The starting design was a 119-residue nanobody that sat against the strands and neighbouring loops of translation initiation factor IF-1. No binding was measured: every structure and outcome described here is a computed prediction.

Target sequence: MVKDEKSKTLFEVEGAVTALLPAAEFRVKLDNEHEIICHVSGKVRRSKIRIIIGDRVLVEMSIYDRNAKKGRIIRRLKGTSDRTISK

Starting nanobody: QVQLVESGGGLVQAGGTLKLSCAASGSISSFDLMAWYRQAPGKQRELVASISSLGRINYADSVKGRFTISKDNAENTLYLRMNSLKPEDTAVYYCKAYKLPRSGLTDYWGQGTQVTVSS

Co-folded model of the target and the binder:
């Protein structure tokens, strides 16, 4: 039986999207100033949520990623990124 | 370097309550994740609870509803309040702090505190 240890070592951090990258990836600067490359979760993708530069996002990461280079955007955060783009 | 020191362990009857503390020698607000792990004799060390810098909390299924993780940034202390203790909670409990720097992962472990739950 495969144990679900991966889900027990996940944690969530906040950051801001700093770049849109090819293949539906995003550069995210975390609040601790660490930068990572993220893809969106299946839930976010199915919700058809549009993520743009400046959006605040919740990123899921694993402590087993010792280089901290990959993350998964699991949610776009409300109220922290709702600047109107008028220009 | 940050040092982590656990305290609050001991012998307690089943159904009892303990509160563990983990004092850090530096600011805990800089850690991305803090966690409690435990290791019973002959078993692998397992995650009990974690709290992120944002206050996001995860628990092992075996402790949900009984244990509460919290932290106090002003006191640089992580806590674990353990209610309704069972003999299977008997283990050495370890504090862990995890920092996600640009130059790679840094983690810090305490030396552990023994919790023994008697039936």
């Amino acid at each position: 039986m495969v144990k679900d240890e991966k889900s027990k070592t996940l944690f969530e951090v906040e950051g801001a999207v700093t770049a849109l990258l090819p293949a539906a990836e995003f550069r995210v600067k975390l609040d601790n100033e660490h930068e990572i490359i993220c893809h969106v979760s299946g839930k976010v993708r199915r919700s058809k949520i549009r993520i743009i530069i400046g959006d605040r996002v919740l990123v899921e990461m694993s402590i087993y990623d010792r280089n901290a280079k990959k993350g998964r955007i699991i949610r776009r955060l409300k109220g922290t990124s709702d600047r109107t783009i008028s220009k | 370097q940050v040092q982590l020191v656990e305290s609050g362990g001991g012998l307690v009857q089943a159904g009892g309550t303990l509160k563990l503390s983990c004092a850090a020698s530096g600011s805990i607000s800089s850690f991305d994740l803090m966690a409690w792990y435990r290791q019973a004799p002959g078993k692998q060390r397992e995650l009990v609870a974690s709290i992120s810098s944002l206050g996001r909390i995860n628990y092992a299924d075996s402790v949900k509803g009984r244990f509460t993780i919290s932290k106090d940034n002003a006191e640089n202390t992580l806590y674990l309040r353990m209610n309704s203790l069972k003999p299977e909670d008997t283990a050495v409990y370890y504090c862990k702090a995890y920092k996600l720097p640009r130059s790679g992962l840094t983690d810090y472990w305490g030396q552990g505190t023994q919790v023994t739950v008697s039936s």

Numbering runs sequentially along each chain, not by an antibody scheme. The binder's Leu33 (CDR1) and Tyr98 (CDR3) rested on target Phe11 and Ile63. In CDR2, Leu54 lay against target Val13 and Glu14, and Arg56 formed a salt bridge with Glu12. CDR3 also placed Leu100 among target His34, Met61 and Ala68. This design was the first reference, the running best against which each mutant was compared.

With Leu33→Pro and Arg102→Lys, computed binding went down. The mutant had no reliable pose. Leu33 had covered target Phe11 and Ile63, whereas Arg102 in CDR3 only grazed Glu33 and His34. Proline shortens the hydrophobic reach and constrains the backbone, making it the likelier cause, though the swaps were not separated.

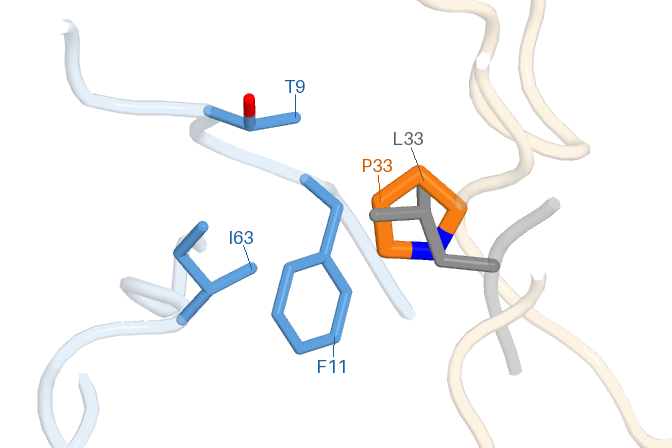
Leu33→Pro beside target Thr9, Phe11 and Ile63, with the old side chain gray, the new one orange and target residues blue. Each close-up shows one of several predicted models, with close polar atoms joined by dashes; the text goes by what most predictions agree on, which may be fewer bonds.

Leu54→Trp with Asp107→Glu was expected to enhance affinity. Leucine had touched target Val13 and Glu14; tryptophan lay across Glu12, Glu14, Leu58 and Leu77. Its broad ring plausibly buried more hydrophobic surface, while position 107 in CDR3 made no lasting contact in either form. Both swaps entered the reference.

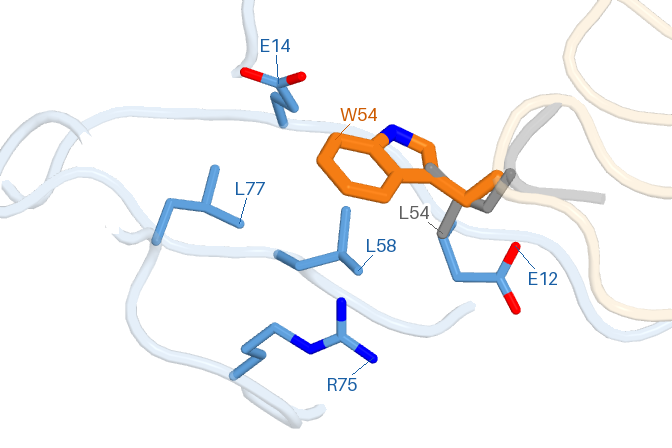
Leu54→Trp near target Glu12, Glu14, Leu58, Arg75 and Leu77, with the old binder laid onto the new pose.

The mutant carrying Arg56→Tyr and Tyr98→Leu was predicted to bind far more weakly. In the reference, Arg56 lay on target Leu10 and paired with both Glu12 and Glu60, while Tyr98 touched Ile63. Tyrosine cannot form those salt bridges, but with two swaps and no trustworthy pose, the cause remained open.

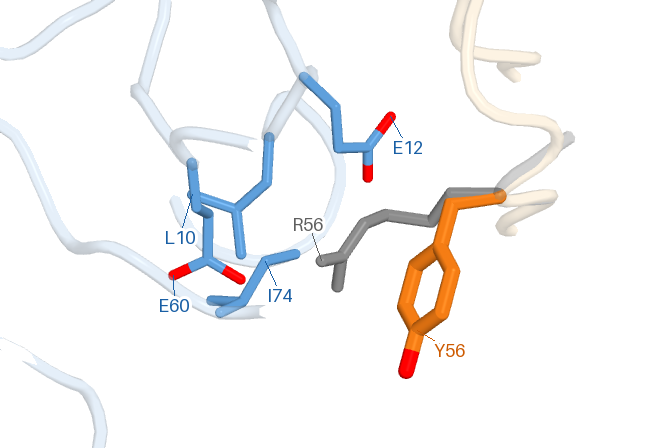
Arg56→Tyr laid onto the earlier pose, near target Leu10, Glu12, Glu60 and Ile74.

Leu100→Met and Arg102→Tyr left computed binding about the same. Leucine had touched target Phe11 and Met61; the flexible methionine touched Leu30, Asn32, His34 and Met61. Backbone hydrogen bonds from position 100 to target Asn32 and from 102 to His34 both survived, which may explain the tolerance. Neither swap was kept.

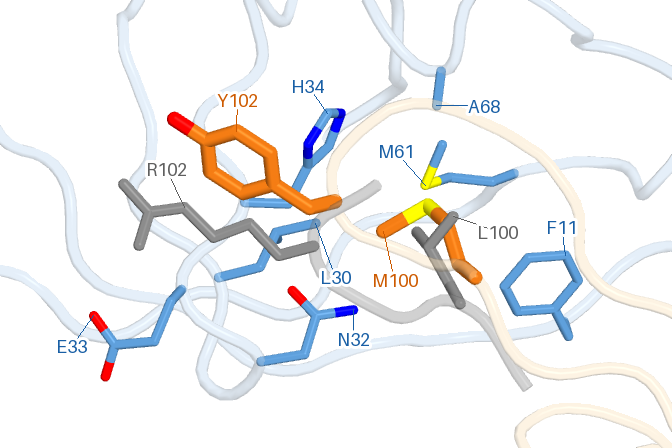
Leu100→Met and Arg102→Tyr among target Phe11, Leu30, Asn32, Glu33, His34, Met61 and Ala68.

Ser50→Asn and Asn58→Ser, both in CDR2, were together expected to hurt. Ser50 had hydrogen-bonded to the backbone of Lys8 in a target helix, and Asn58 had leaned on the same lysine. No dependable pose emerged. Lengthening one polar side chain and shortening the other may have spoiled that fit.

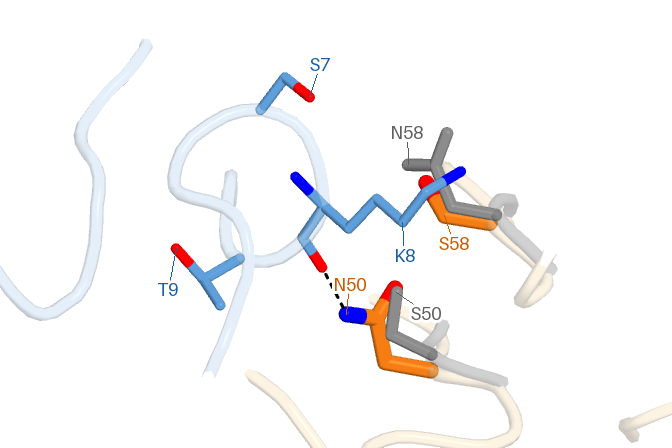
Ser50→Asn and Asn58→Ser beside target Ser7, Lys8 and Thr9.

Computed binding went up with Pro101→Gly and Arg102→Lys in CDR3. Proline had brushed target Asn32, and glycine brushed both Asn32 and His34. Lysine retained the backbone bond to His34 and also settled against the acidic Glu33. A less constrained loop may have seated better, but neither swap could be credited alone. This mutant became the reference.

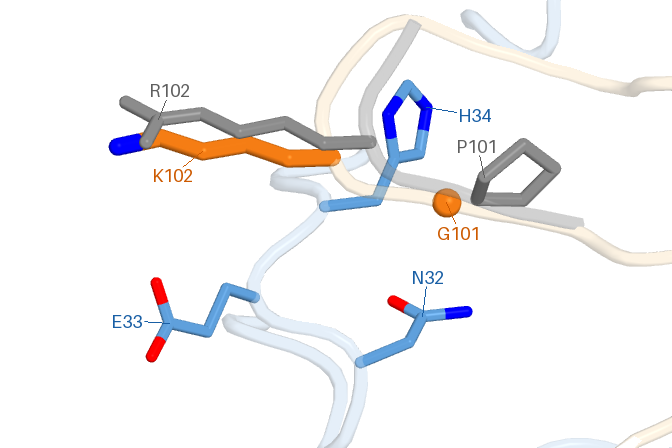
Pro101→Gly and Arg102→Lys beside target Asn32, Glu33 and His34.

Arg56→Gly combined with Leu100→Trp was expected to reduce affinity sharply. The model found no convincing pose. Glycine removed the side chain that had bridged target Glu12 and Glu60, and tryptophan may have been too bulky for the space leucine filled among Phe11, Val13, His34 and Met61. Either could have been responsible.

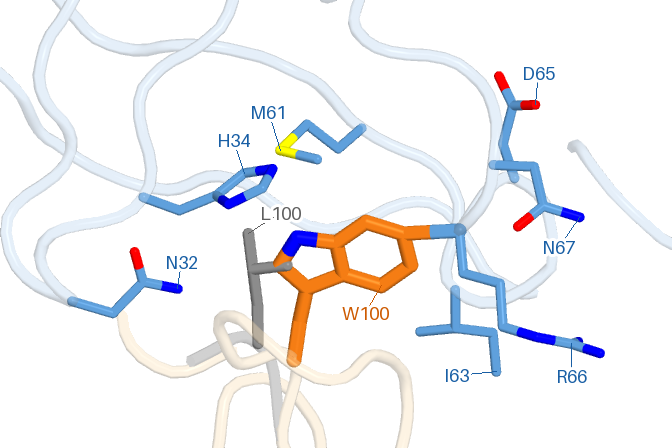
Leu100→Trp near target Asn32, His34, Met61, Ile63, Asp65, Arg66 and Asn67.

Gly101→Ala and Leu105→Met, also in CDR3, made little difference to predicted affinity. Alanine skimmed the target as glycine had. Methionine kept leucine's contact with target Phe11 but lost Ile63 and Arg66, including a backbone hydrogen bond. A new salt bridge between binder Lys102 and target Glu33 perhaps compensated. The reference stood.

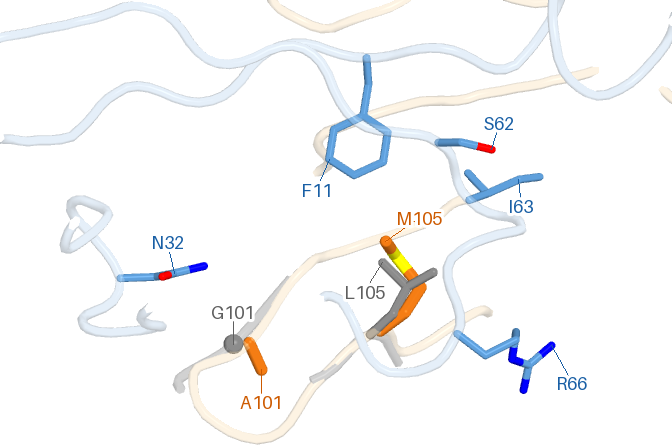
Gly101→Ala and Leu105→Met near target Phe11, Asn32, Ser62, Ile63 and Arg66.

Asp32→Trp with Ser50→Glu sent computed binding steeply down. Asp32 in CDR1 had lain against target Phe11, and Ser50 had bonded to the Lys8 backbone. Both replacements were much larger, and glutamate lacks serine's hydrogen-bond donor. Crowding or a lost bond was plausible, but no pose was certain enough to tell.

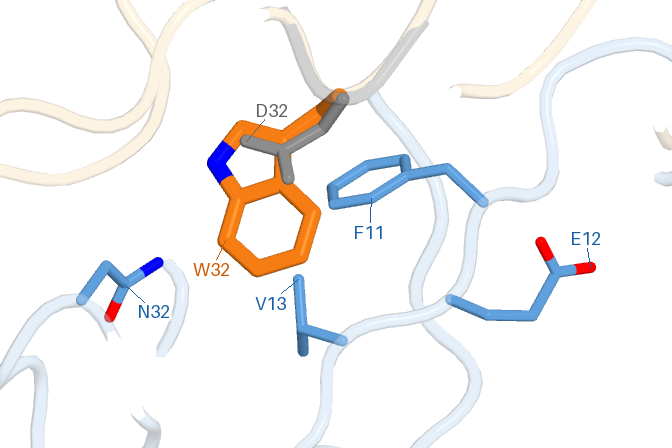
Asp32→Trp laid onto the earlier pose, near target Phe11, Glu12, Val13 and Asn32.

Leu33→Asn and Arg56→Thr were expected to hurt badly. The first swap put a polar amide where leucine had covered target Thr9 and Phe11; the second removed the charge facing Glu12 and Glu60. Two parts of the interface thus changed at once, and the mutant could not be placed reliably.

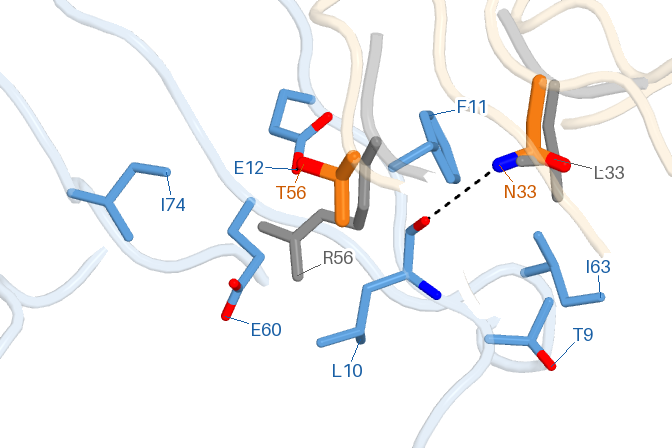
Leu33→Asn and Arg56→Thr near target Thr9, Leu10, Phe11, Glu12, Glu60, Ile63 and Ile74.

A mutant with Asp32→Phe and Leu33→Val was predicted to bind much more weakly. Both CDR1 positions still touched target Phe11, but valine no longer reached Thr9. Binder Ser52 and Leu100 lost Phe11, and Ser50 lost its bond to Lys8. Although CDR3 gained backbone bonds, reshaping CDR1 seemed to have disturbed the fit around Phe11.

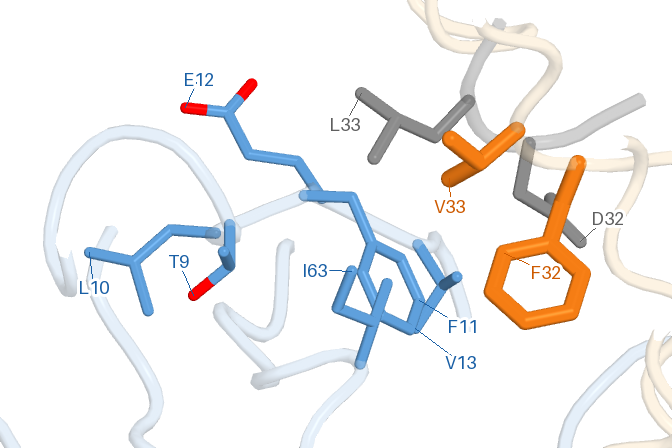
Asp32→Phe and Leu33→Val near target Thr9, Leu10, Phe11, Glu12, Val13 and Ile63.

For Arg56→Phe with Lys102→His, computed binding fell a long way. No credible pose remained. Phenylalanine offered target Glu12 and Glu60 neither charge nor hydrogen bonds, and histidine replaced the lysine lying on Glu33. Since position 102 had already accepted a ring, suspicion fell mainly on position 56.

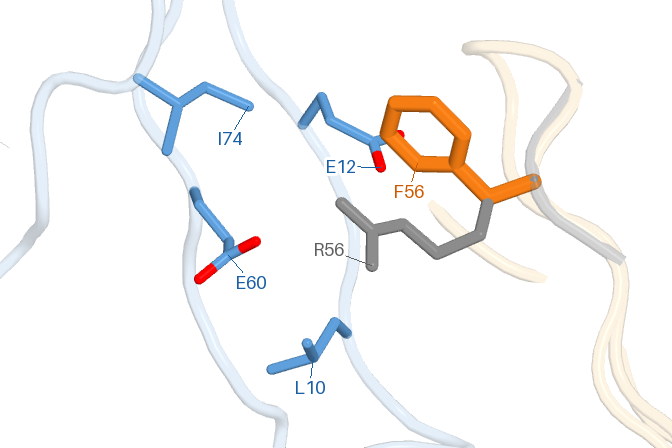
Arg56→Phe laid onto the earlier pose, near target Leu10, Glu12, Glu60 and Ile74.

Arg56→Thr with Lys102→Arg left predicted affinity essentially unchanged. Threonine gave up both salt bridges but hydrogen-bonded to target Glu12, while Arg102 kept lysine's contacts with Glu33 and His34. The bridges were therefore dispensable here, apparently because a small polar residue could stand in. This also implicated Leu33→Asn in the earlier threonine mutant. Neither swap was adopted.

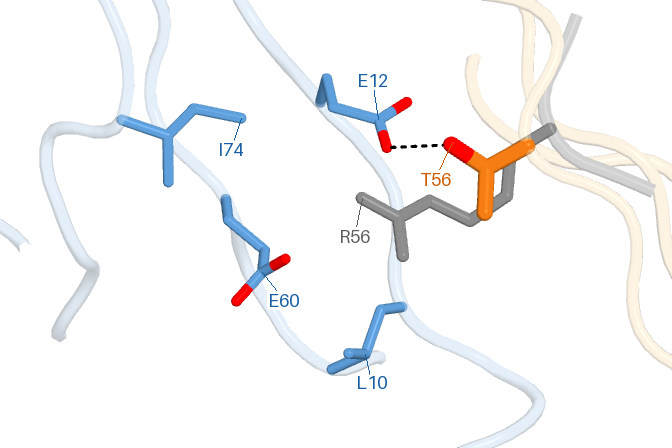
Arg56→Thr beside target Leu10, Glu12, Glu60 and Ile74.

Tyr98→Val, made alone, was expected to help. Valine kept the contact with target Ile63, and binder Leu100 gained contacts with Leu30 and Ala68. The smaller side chain may have let CDR3 settle closer. Leucine here had been tried only alongside Arg56→Tyr, so that result did not contradict this reading. Val98 joined the reference.

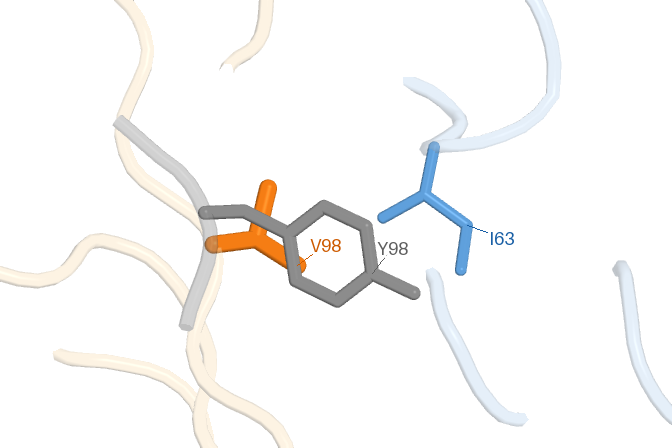
Tyr98→Val beside target Ile63.

Restoring two starting residues, Trp54→Leu and Lys102→Arg, was expected to reduce affinity. Leucine held target Glu12 and Leu58 but fell short of Leu77. Binder Arg56 and Leu100 also lost contacts, and binder Lys64 came near the like-charged target Lys8. Because Arg102 kept its contacts and added a salt bridge to Glu33, losing the tryptophan was the likelier cause.

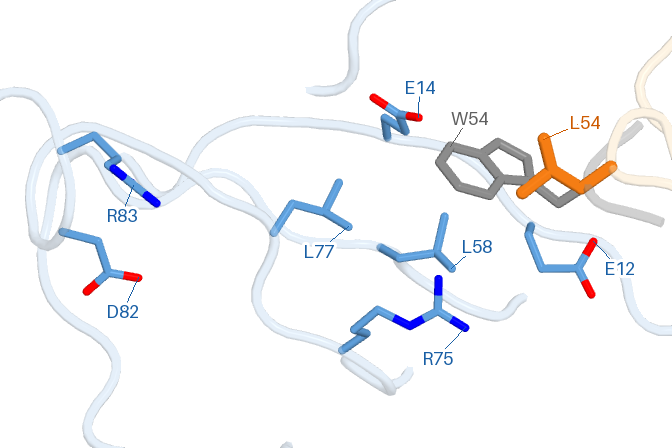
Trp54→Leu near target Glu12, Glu14, Leu58, Arg75, Leu77, Asp82 and Arg83.

With Arg56→Tyr by itself, the nanobody was predicted to bind far more weakly. Arginine had contacted target Leu10, Glu12 and Glu60, whereas the mutant had no dependable pose. Given the tolerance for threonine, lost charge seemed an incomplete explanation; a rigid ring probably fitted poorly beside the two glutamates.

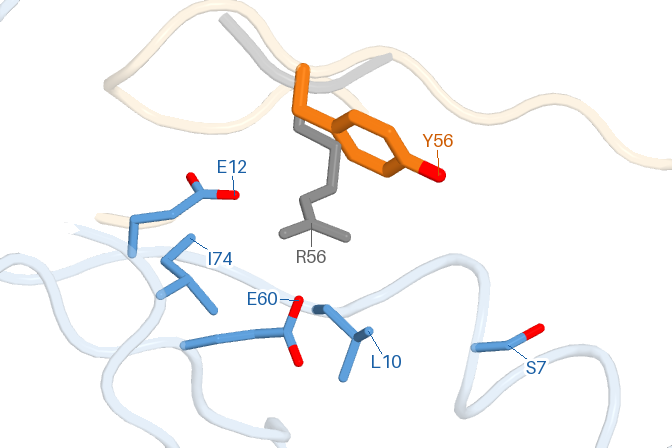
Arg56→Tyr laid onto the earlier pose, near target Ser7, Leu10, Glu12, Glu60 and Ile74.

The best design overall carried Leu54→Trp, Tyr98→Val, Pro101→Gly, Arg102→Lys and Asp107→Glu. It was predicted to bind far more tightly than the start, with a confidently modelled interface.

Final nanobody: QVQLVESGGGLVQAGGTLKLSCAASGSISSFDLMAWYRQAPGKQRELVASISSWGRINYADSVKGRFTISKDNAENTLYLRMNSLKPEDTAVYYCKAVKLGKSGLTEYWGQGTQVTVSS

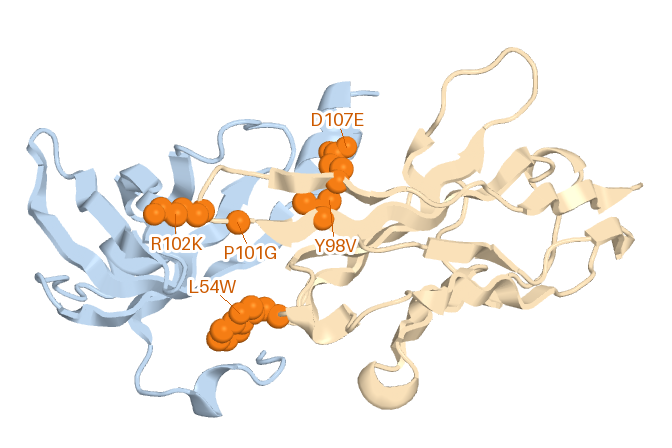
The whole final complex, with the target pale blue, the binder pale orange and side chains that differ from the start as orange spheres.

For this target, the predictions favored hydrophobic cover around Phe11 and Ile63, supplied by binder Leu33, Val98, Leu100 and Leu105; methionine was tolerated at 100 and 105. They also favored a large aromatic residue at binder position 54, reaching target Leu58 and Leu77. Opposite target Glu12 and Glu60, position 56 suited arginine, with threonine an acceptable substitute. Binder Ser50 and Asn58 held target Lys8, joined by a salt bridge from framework Asp61. Along target Asn32 to His34, CDR3 relied on backbone hydrogen bonds and accepted several side chains, with Gly101 and Lys102 the preferred pair.

The clearest thing to avoid was an aromatic ring at binder position 56. On the less direct evidence of paired swaps, the predictions also disfavored glycine there, proline or shorter side chains at 33, bulky rings at 32 and 100, and anything larger than serine at 50.